# Minibinder mutations against a Microvirga response regulatory domain

The target is a response regulatory domain-containing protein from Microvirga.

Target sequence: MSVPCCMIVEDQALIGMSLEAYLEDAGFAIAGPFLTCADALQWLEHNTPQVAVLDMSLRDGTALPIAHALKERNTPFAVYSGLPFTAGLPAELQGVPWLEKPVPREELTQVITRLGRPTS

Starting binder sequence: HPVREIEKRVLDEVMEEAAEFVEEKLEEFGVESEEALEEVYGELEFLKGLLEEFYEKGGSLAIFESELYIDLRVFKKLIRVILEEDRRRNQ

A model of the two together, with the target as the first chain:
């Protein structure tokens, strides 16, 4: 049984490391935390995670290119953002869990665990 | 409300411990680098903002306290990483 990999994309080191701690305790291997869209996309060139947590606002822009890449791979993900949900979100984000900071990290862990659960 | 007063006290205690940890580690590492000082105190201010936002949104006391102390533990690890990297750069 391989350990499931969770990708974390978050531009604030403290938040990313906190998410890493909670998700490692939940049984995930962690890719990242990646502070920029570019670093996350570079990792995706050779790797595919089982699940991801994305902050939509990063130091070098938005996480939309990452969301697109994950959708192409059928990799589930959740948004963990300090920005409120808006009705104008791109179609790629429809049906994606939107978790506004701060949410209890135990609840985020449960969401990520459900998303990363193997089917069949 | 008495629960909110307890939550505020926990937040203050966590922030006091974070500040004391920063001062202790700056002295231990003998930090003189302006870049490292700015980074460390920037992280302390970021922690304060994060915890105050968490407090303002509310939650059960048990979840609030456990989340704050986990954030403090992670913060201490981050400060240590910053200072260890600064020491390597300056040797």
């Amino acid at each position: 049984m391989s350990v499931p990999c969770c990708m974390i994309v978050e531009d604030q080191a403290l938040i990313g490391m906190s998410l890493e701690a909670y998700l490692e305790d939940a049984g995930f291997a962690i890719a990242g935390p990646f502070l920029t869209c570019a670093d996350a996309l570079q990792w995706l060139e050779h790797n595919t995670p089982q699940v991801a947590v994305l902050d939509m606002s990063l130091r070098d822009g938005t996480a939309l290119p990452i969301a697109h890449a994950l959708k192409e791979r059928n990799t589930p993900f959740a948004v963990y953002s300090g920005l409120p949900f808006t009705a104008g979100l791109p179609a790629e984000l429809q049906g994606v869990p939107w978790l506004e900071k701060p949410v209890p990290r135990e609840e985020l862990t449960q969401v990520i665990t459900r998303l990363g659960r193997p089917t069949s | 409300h008495p629960v909110r007063e307890i939550e505020k006290r926990v937040l203050d205690e966590v922030m006091e411990e974070a500040a004391e940890f920063v001062e202790e580690k700056l002295e231990e590492f003998g930090v003189e680098s302006e870049e490292a000082l700015e980074e460390v105190y920037g992280e302390l201010e970021f922690l304060k903002g994060l915890l105050e936002e968490f407090y303002e949104k509310g939650g059960s006391l048990a979840i609030f306290e456990s989340e704050l102390y986990i954030d403090l533990r992670v913060f201490k690890k981050l400060i240590r990483v910053i200072l260890e990297e600064d020491r390597r750069r300056n040797q």

All structures and binding effects described here, however plausible, are computed rather than measured.

## Leucine 47 to proline

Mutating binder leucine 47 to proline lowers predicted affinity relative to the starting design, which serves as the template. Leu47, in helix 2, rests against target Leu14, whereas the candidate has no reliable placement. Proline probably disturbs the helix while removing a hydrophobic contact.

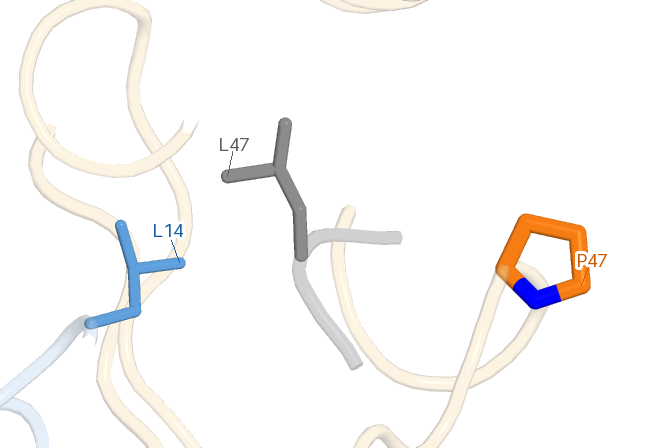
Leucine 47 to proline, overlaid on the template pose near target Leu14, with the old side chain gray, the new orange and the target blue. Here and below, any dashes link polar atoms that lie close in one sampled model; the discussion ignores those that don't recur across predictions.

## Isoleucine 70 to phenylalanine

Predicted affinity rises when isoleucine 70 becomes phenylalanine. In helix 3, Ile70 touches target Tyr22; Phe70 also reaches target Ala21 and Arg105. The broader ring appears to cover this surface better, although binder Asp71 loses its hydrogen bond to target Ser18. This candidate becomes the template.

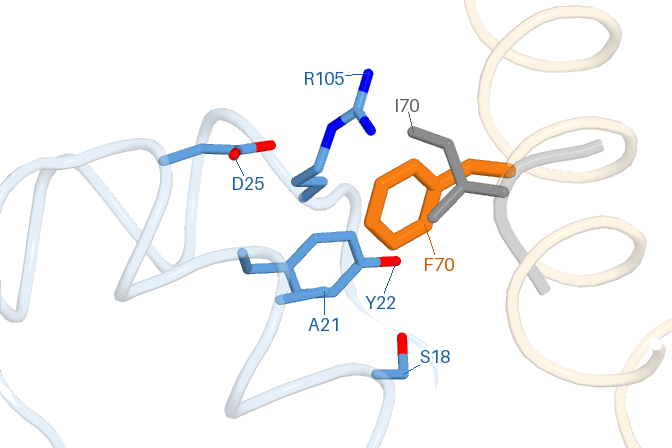
Isoleucine 70 to phenylalanine, with target Ala21, Tyr22 and Arg105.

## Phenylalanine 70 to tyrosine, lysine 77 to glutamate

Changing phenylalanine 70 to tyrosine and lysine 77 to glutamate makes binding far less likely, by the model. In the template, Phe70 meets target Ala21, Tyr22 and Arg105, and Lys77, also in helix 3, lies against target Met17. The candidate's position is uncertain, and either the added hydroxyl or the reversed charge could be responsible.

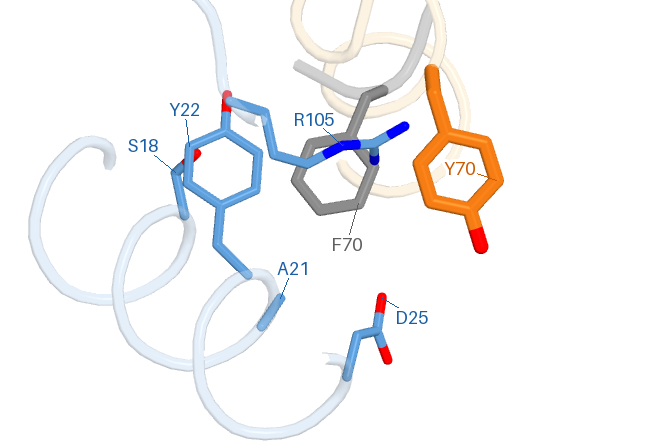
Phenylalanine 70 to tyrosine, overlaid on the template pose near target Ala21, Tyr22 and Arg105.

## Phenylalanine 54 to methionine

Mutating phenylalanine 54 to methionine leaves predicted affinity about level. This helix 2 position keeps its contact with target Pro102 but loses neighbouring Val103. A flexible hydrophobic side chain seems an adequate substitute against this loop. The template retains Phe54.

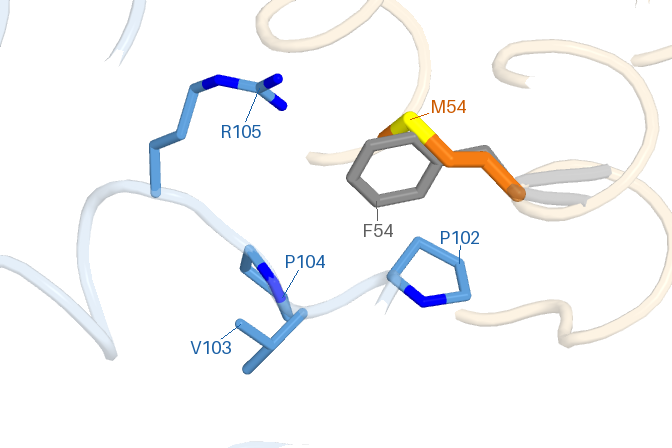
Phenylalanine 54 to methionine, with target Pro102 and Val103.

## Phenylalanine 46 to tyrosine, leucine 47 to tyrosine

Predicted affinity falls sharply when phenylalanine 46 and leucine 47 both become tyrosine. Both original residues touch target Leu14, with Phe46 also reaching target Gln12 and Ile15. No dependable complex emerges, perhaps because two bulky, hydroxyl-bearing rings fit poorly around the target leucine.

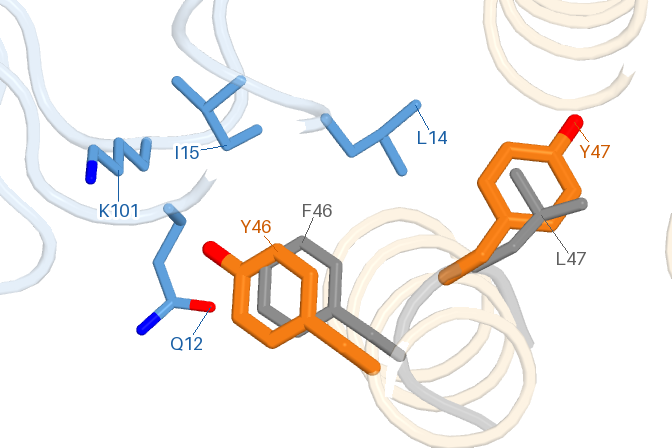
Phenylalanine 46 and leucine 47 to tyrosine, with target Gln12, Leu14 and Ile15.

## Leucine 26 to phenylalanine, phenylalanine 54 to methionine

The candidate combining leucine 26 to phenylalanine with phenylalanine 54 to methionine is about as likely to bind as the template, by the model. Position 26, in helix 1, makes no lasting target contact with either side chain. Met54 again touches only target Pro102, and binder Lys57 gains a hydrogen bond to the backbone of target Glu100 without evident benefit. Neither mutation is kept.

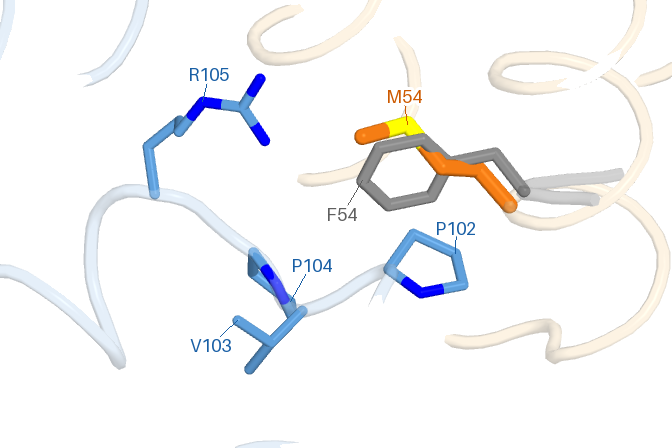
Phenylalanine 54 to methionine, beside target Pro102 through Arg105.

## Lysine 57 to arginine, glutamate 67 to leucine

Together, lysine 57 to arginine and glutamate 67 to leucine greatly reduce predicted affinity. Template Lys57, in helix 2, leans on target Pro102, while Glu67, in helix 3, hydrogen-bonds to target Tyr22 and touches Pro104. The candidate cannot be placed reliably. Leucine's inability to form that bond may matter, but the arginine could also contribute.

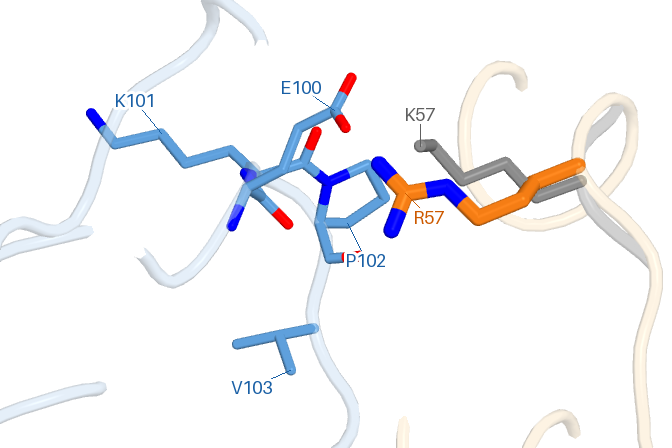
Lysine 57 to arginine, overlaid on the template pose near target Glu100 through Val103.

## Glutamate 67 to tryptophan

With glutamate 67 mutated to tryptophan, predicted affinity falls steeply. A large neutral ring replaces the carboxylate that bonds to target Tyr22 near the positively charged Arg105. The new contacts are uncertain, but the result suggests that this site prefers a smaller or acidic side chain.

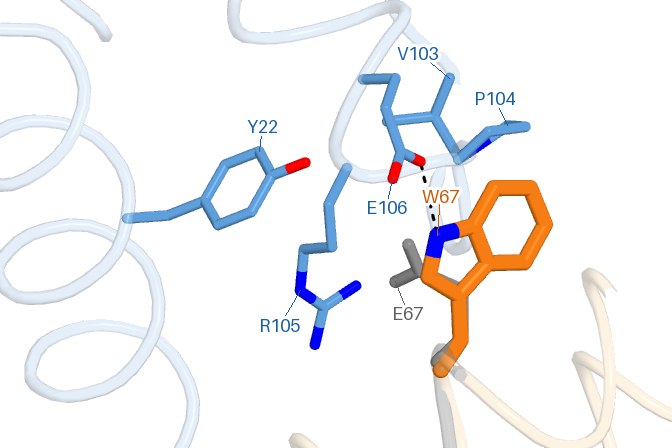
Glutamate 67 to tryptophan, with target Tyr22, Pro104 and Arg105.

## Glutamate 43 to isoleucine, lysine 77 to glutamine

By the model, binding is much less likely after mutating glutamate 43 to isoleucine and lysine 77 to glutamine. Glu43, in helix 2, only grazes target Ala13 and Leu14, and Lys77 contacts target Met17. The candidate has no well-defined pose, and these modest contacts do not explain so large a loss.

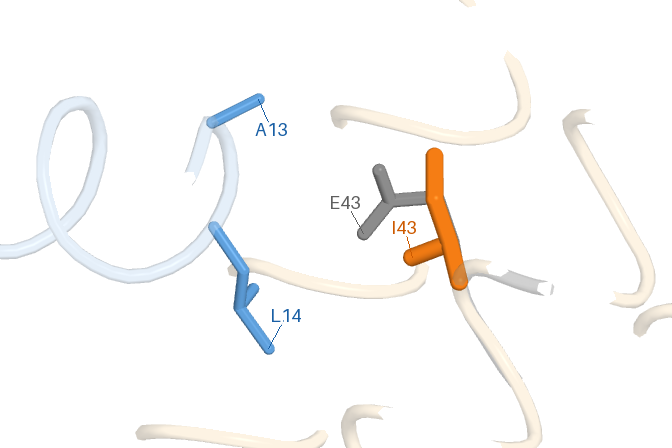
Glutamate 43 to isoleucine, with target Ala13 and Leu14.

## Lysine 57 to asparagine, phenylalanine 70 to leucine

A large fall in predicted affinity follows lysine 57 to asparagine with phenylalanine 70 to leucine. Both side chains shorten, so position 57 may no longer reach target Pro102, and position 70 may cover less of target Ala21, Tyr22 and Arg105. The modelled complex is too uncertain to confirm either explanation.

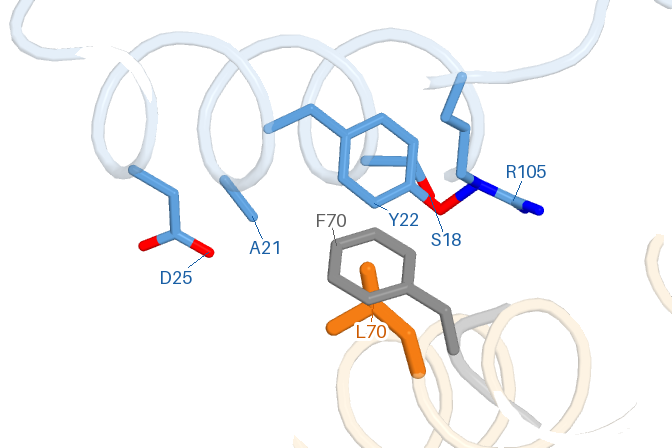
Phenylalanine 70 to leucine, with target Ala21, Tyr22 and Arg105.

## Phenylalanine 54 to tyrosine, phenylalanine 70 to leucine

Pairing phenylalanine 54 to tyrosine with phenylalanine 70 to leucine lowers predicted affinity. The first adds a hydroxyl to a ring facing the nonpolar target residues Pro102 and Val103; the second removes the ring beside target Tyr22. Either could impair packing, though no trustworthy pose shows how.

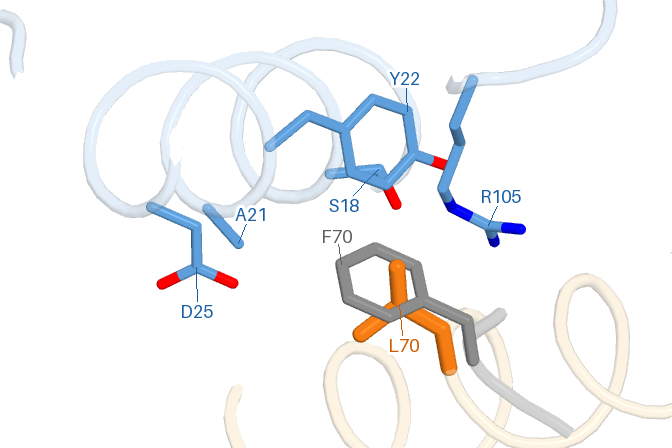
Phenylalanine 70 to leucine, near target Ser18, Ala21 and Tyr22.

## Glutamate 53 to glycine, lysine 77 to arginine

Mutating glutamate 53 to glycine and lysine 77 to arginine makes binding more likely, by the model. Position 53, in helix 2, gives up most of its contact with target Pro102, Arg77 stays against target Met17, and binder Ile63 regains a contact with target Pro104. Removing the glutamate may let the target loop settle differently, but neither mutation can be credited alone. Both enter the template.

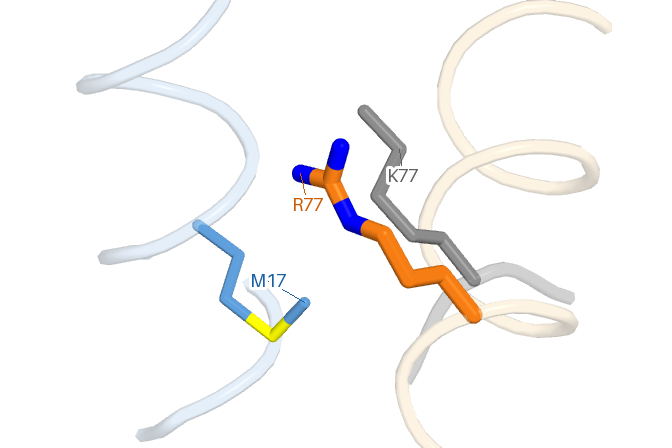
Lysine 77 to arginine, with target Met17.

## Phenylalanine 70 to tyrosine, valine 74 to tyrosine

When phenylalanine 70 and valine 74 both become tyrosine, predicted affinity drops far below the new template's. There, Phe70 touches target Ala21 and Tyr22, and Val74, one helical turn along, nestles among target Leu14, Met17 and Ser18. The candidate's placement is unresolved. Tyrosine may be too large for the valine's site, and the hydroxyl at position 70 may also interfere.

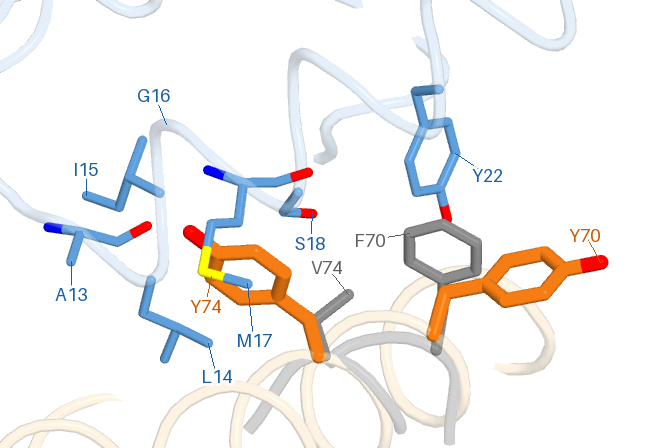
Valine 74 and phenylalanine 70 to tyrosine, overlaid on the template pose near target Leu14, Met17, Ser18 and Tyr22.

## Leucine 47 to glutamate

Leucine 47 to glutamate yields a candidate far less likely to bind, by the model. The binder adopts a different pose, in which Glu47 has no persistent target contact. Burying a charge against target Leu14, the leucine's former partner, is probably unfavorable.

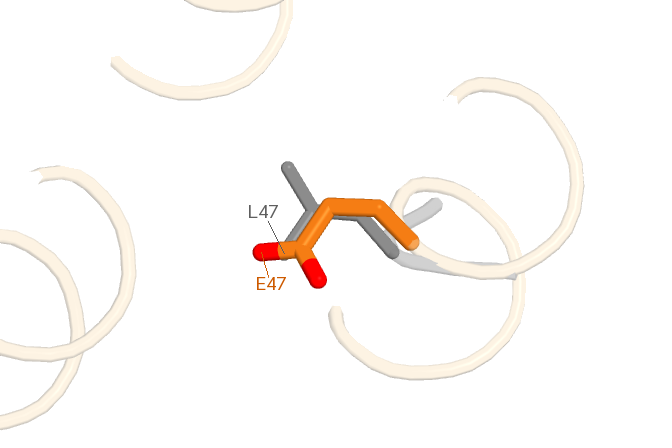
Leucine 47 to glutamate, with the template binder overlaid on the candidate's pose and no target residue near enough to draw.

## Phenylalanine 70 to aspartate

Predicted affinity falls heavily on mutating phenylalanine 70 to aspartate. The ring that covers target Ala21 and Tyr22 gives way to a short, charged side chain, and no clear binding arrangement remains. Lost hydrophobic coverage is a likely cause.

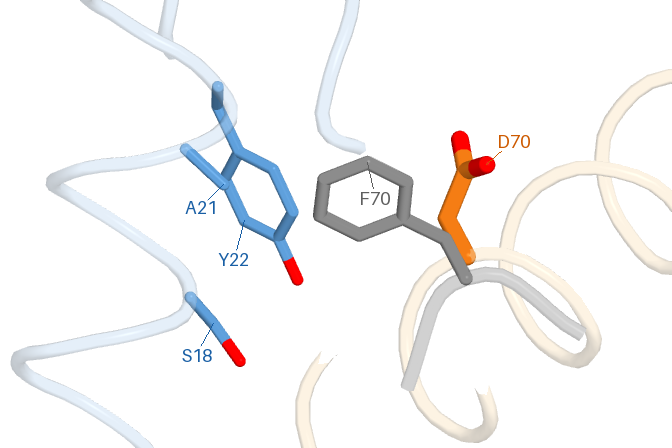
Phenylalanine 70 to aspartate, with target Ser18, Ala21 and Tyr22.

## Phenylalanine 46 to threonine, aspartate 71 to tyrosine

With phenylalanine 46 to threonine and aspartate 71 to tyrosine, predicted affinity rises sharply. Thr46 keeps contact with target Leu14 but releases Gln12 and Ile15. In this template, Asp71 of helix 3 forms a hydrogen bond to target Ser18 and a salt bridge with target Arg105; Tyr71 instead lies against that serine.

Elsewhere, binder Glu43 and Lys57 gain hydrogen bonds to the backbones of target Leu14 and Glu100, respectively. Binder Leu50 meets target Pro102, while binder Phe70 loses target Ala21. The gain may reflect better seating of the whole interface, and the two mutations' contributions cannot be separated. Both are kept.

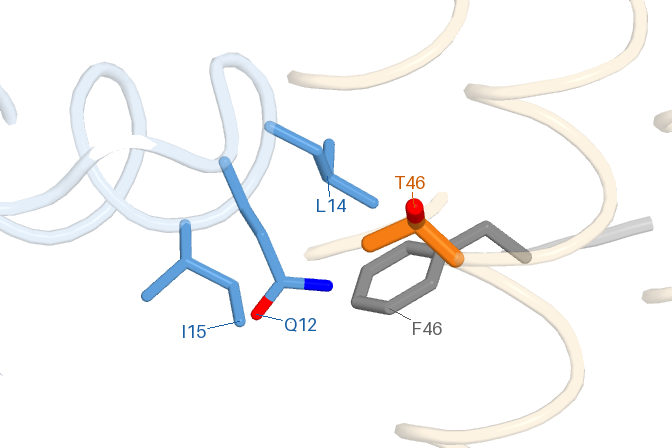
Phenylalanine 46 to threonine, with target Gln12, Leu14 and Ile15.

## The combined mutations

The best design carries phenylalanine 46 to threonine, glutamate 53 to glycine, isoleucine 70 to phenylalanine, aspartate 71 to tyrosine and lysine 77 to arginine. Its predicted affinity is far above the starting design's, and its interface is modelled with confidence.

Final binder sequence: HPVREIEKRVLDEVMEEAAEFVEEKLEEFGVESEEALEEVYGELETLKGLLEGFYEKGGSLAIFESELYFYLRVFKRLIRVILEEDRRRNQ

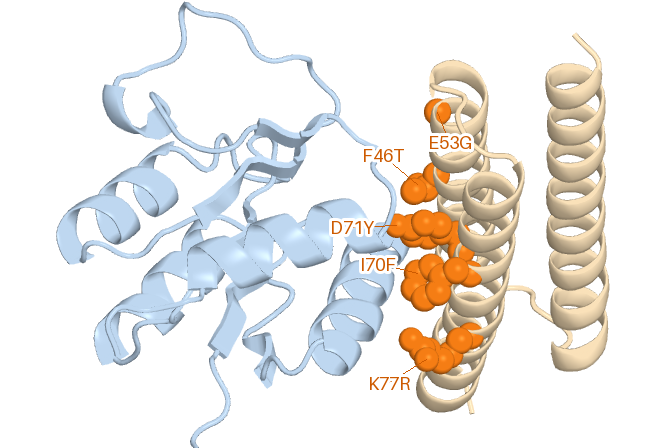
The final complex, with the target pale blue, the binder pale orange and side chains that differ from the start as orange spheres.

The predictions favor hydrophobic coverage of the target helix spanning Ala13 to Tyr22. Binder Leu47, Val74 and Leu78 gather around target Leu14, and phenylalanine is the best residue tried at binder position 70, against target Tyr22. A small threonine at binder position 46 and an aromatic tyrosine at 71 are favored as a pair, as are glycine at 53 and arginine at 77.

Along target Glu100 to Arg105, binder Leu50, Phe54 and Ile63 supply nonpolar contacts, with methionine tolerated at 54. Polar side chains complete the fit: binder Lys57 hydrogen-bonds to the target backbone, while binder Ser66 and the acidic Glu67 engage target Arg105.

In the binder, the predictions argue against proline or glutamate at 47, tryptophan at 67 and aspartate at 70. Tyrosine at 46, 47, 70 or 74, leucine at 67 or 70, and replacement of Glu43 or Lys57 also warrant caution, although that evidence comes only from paired mutations.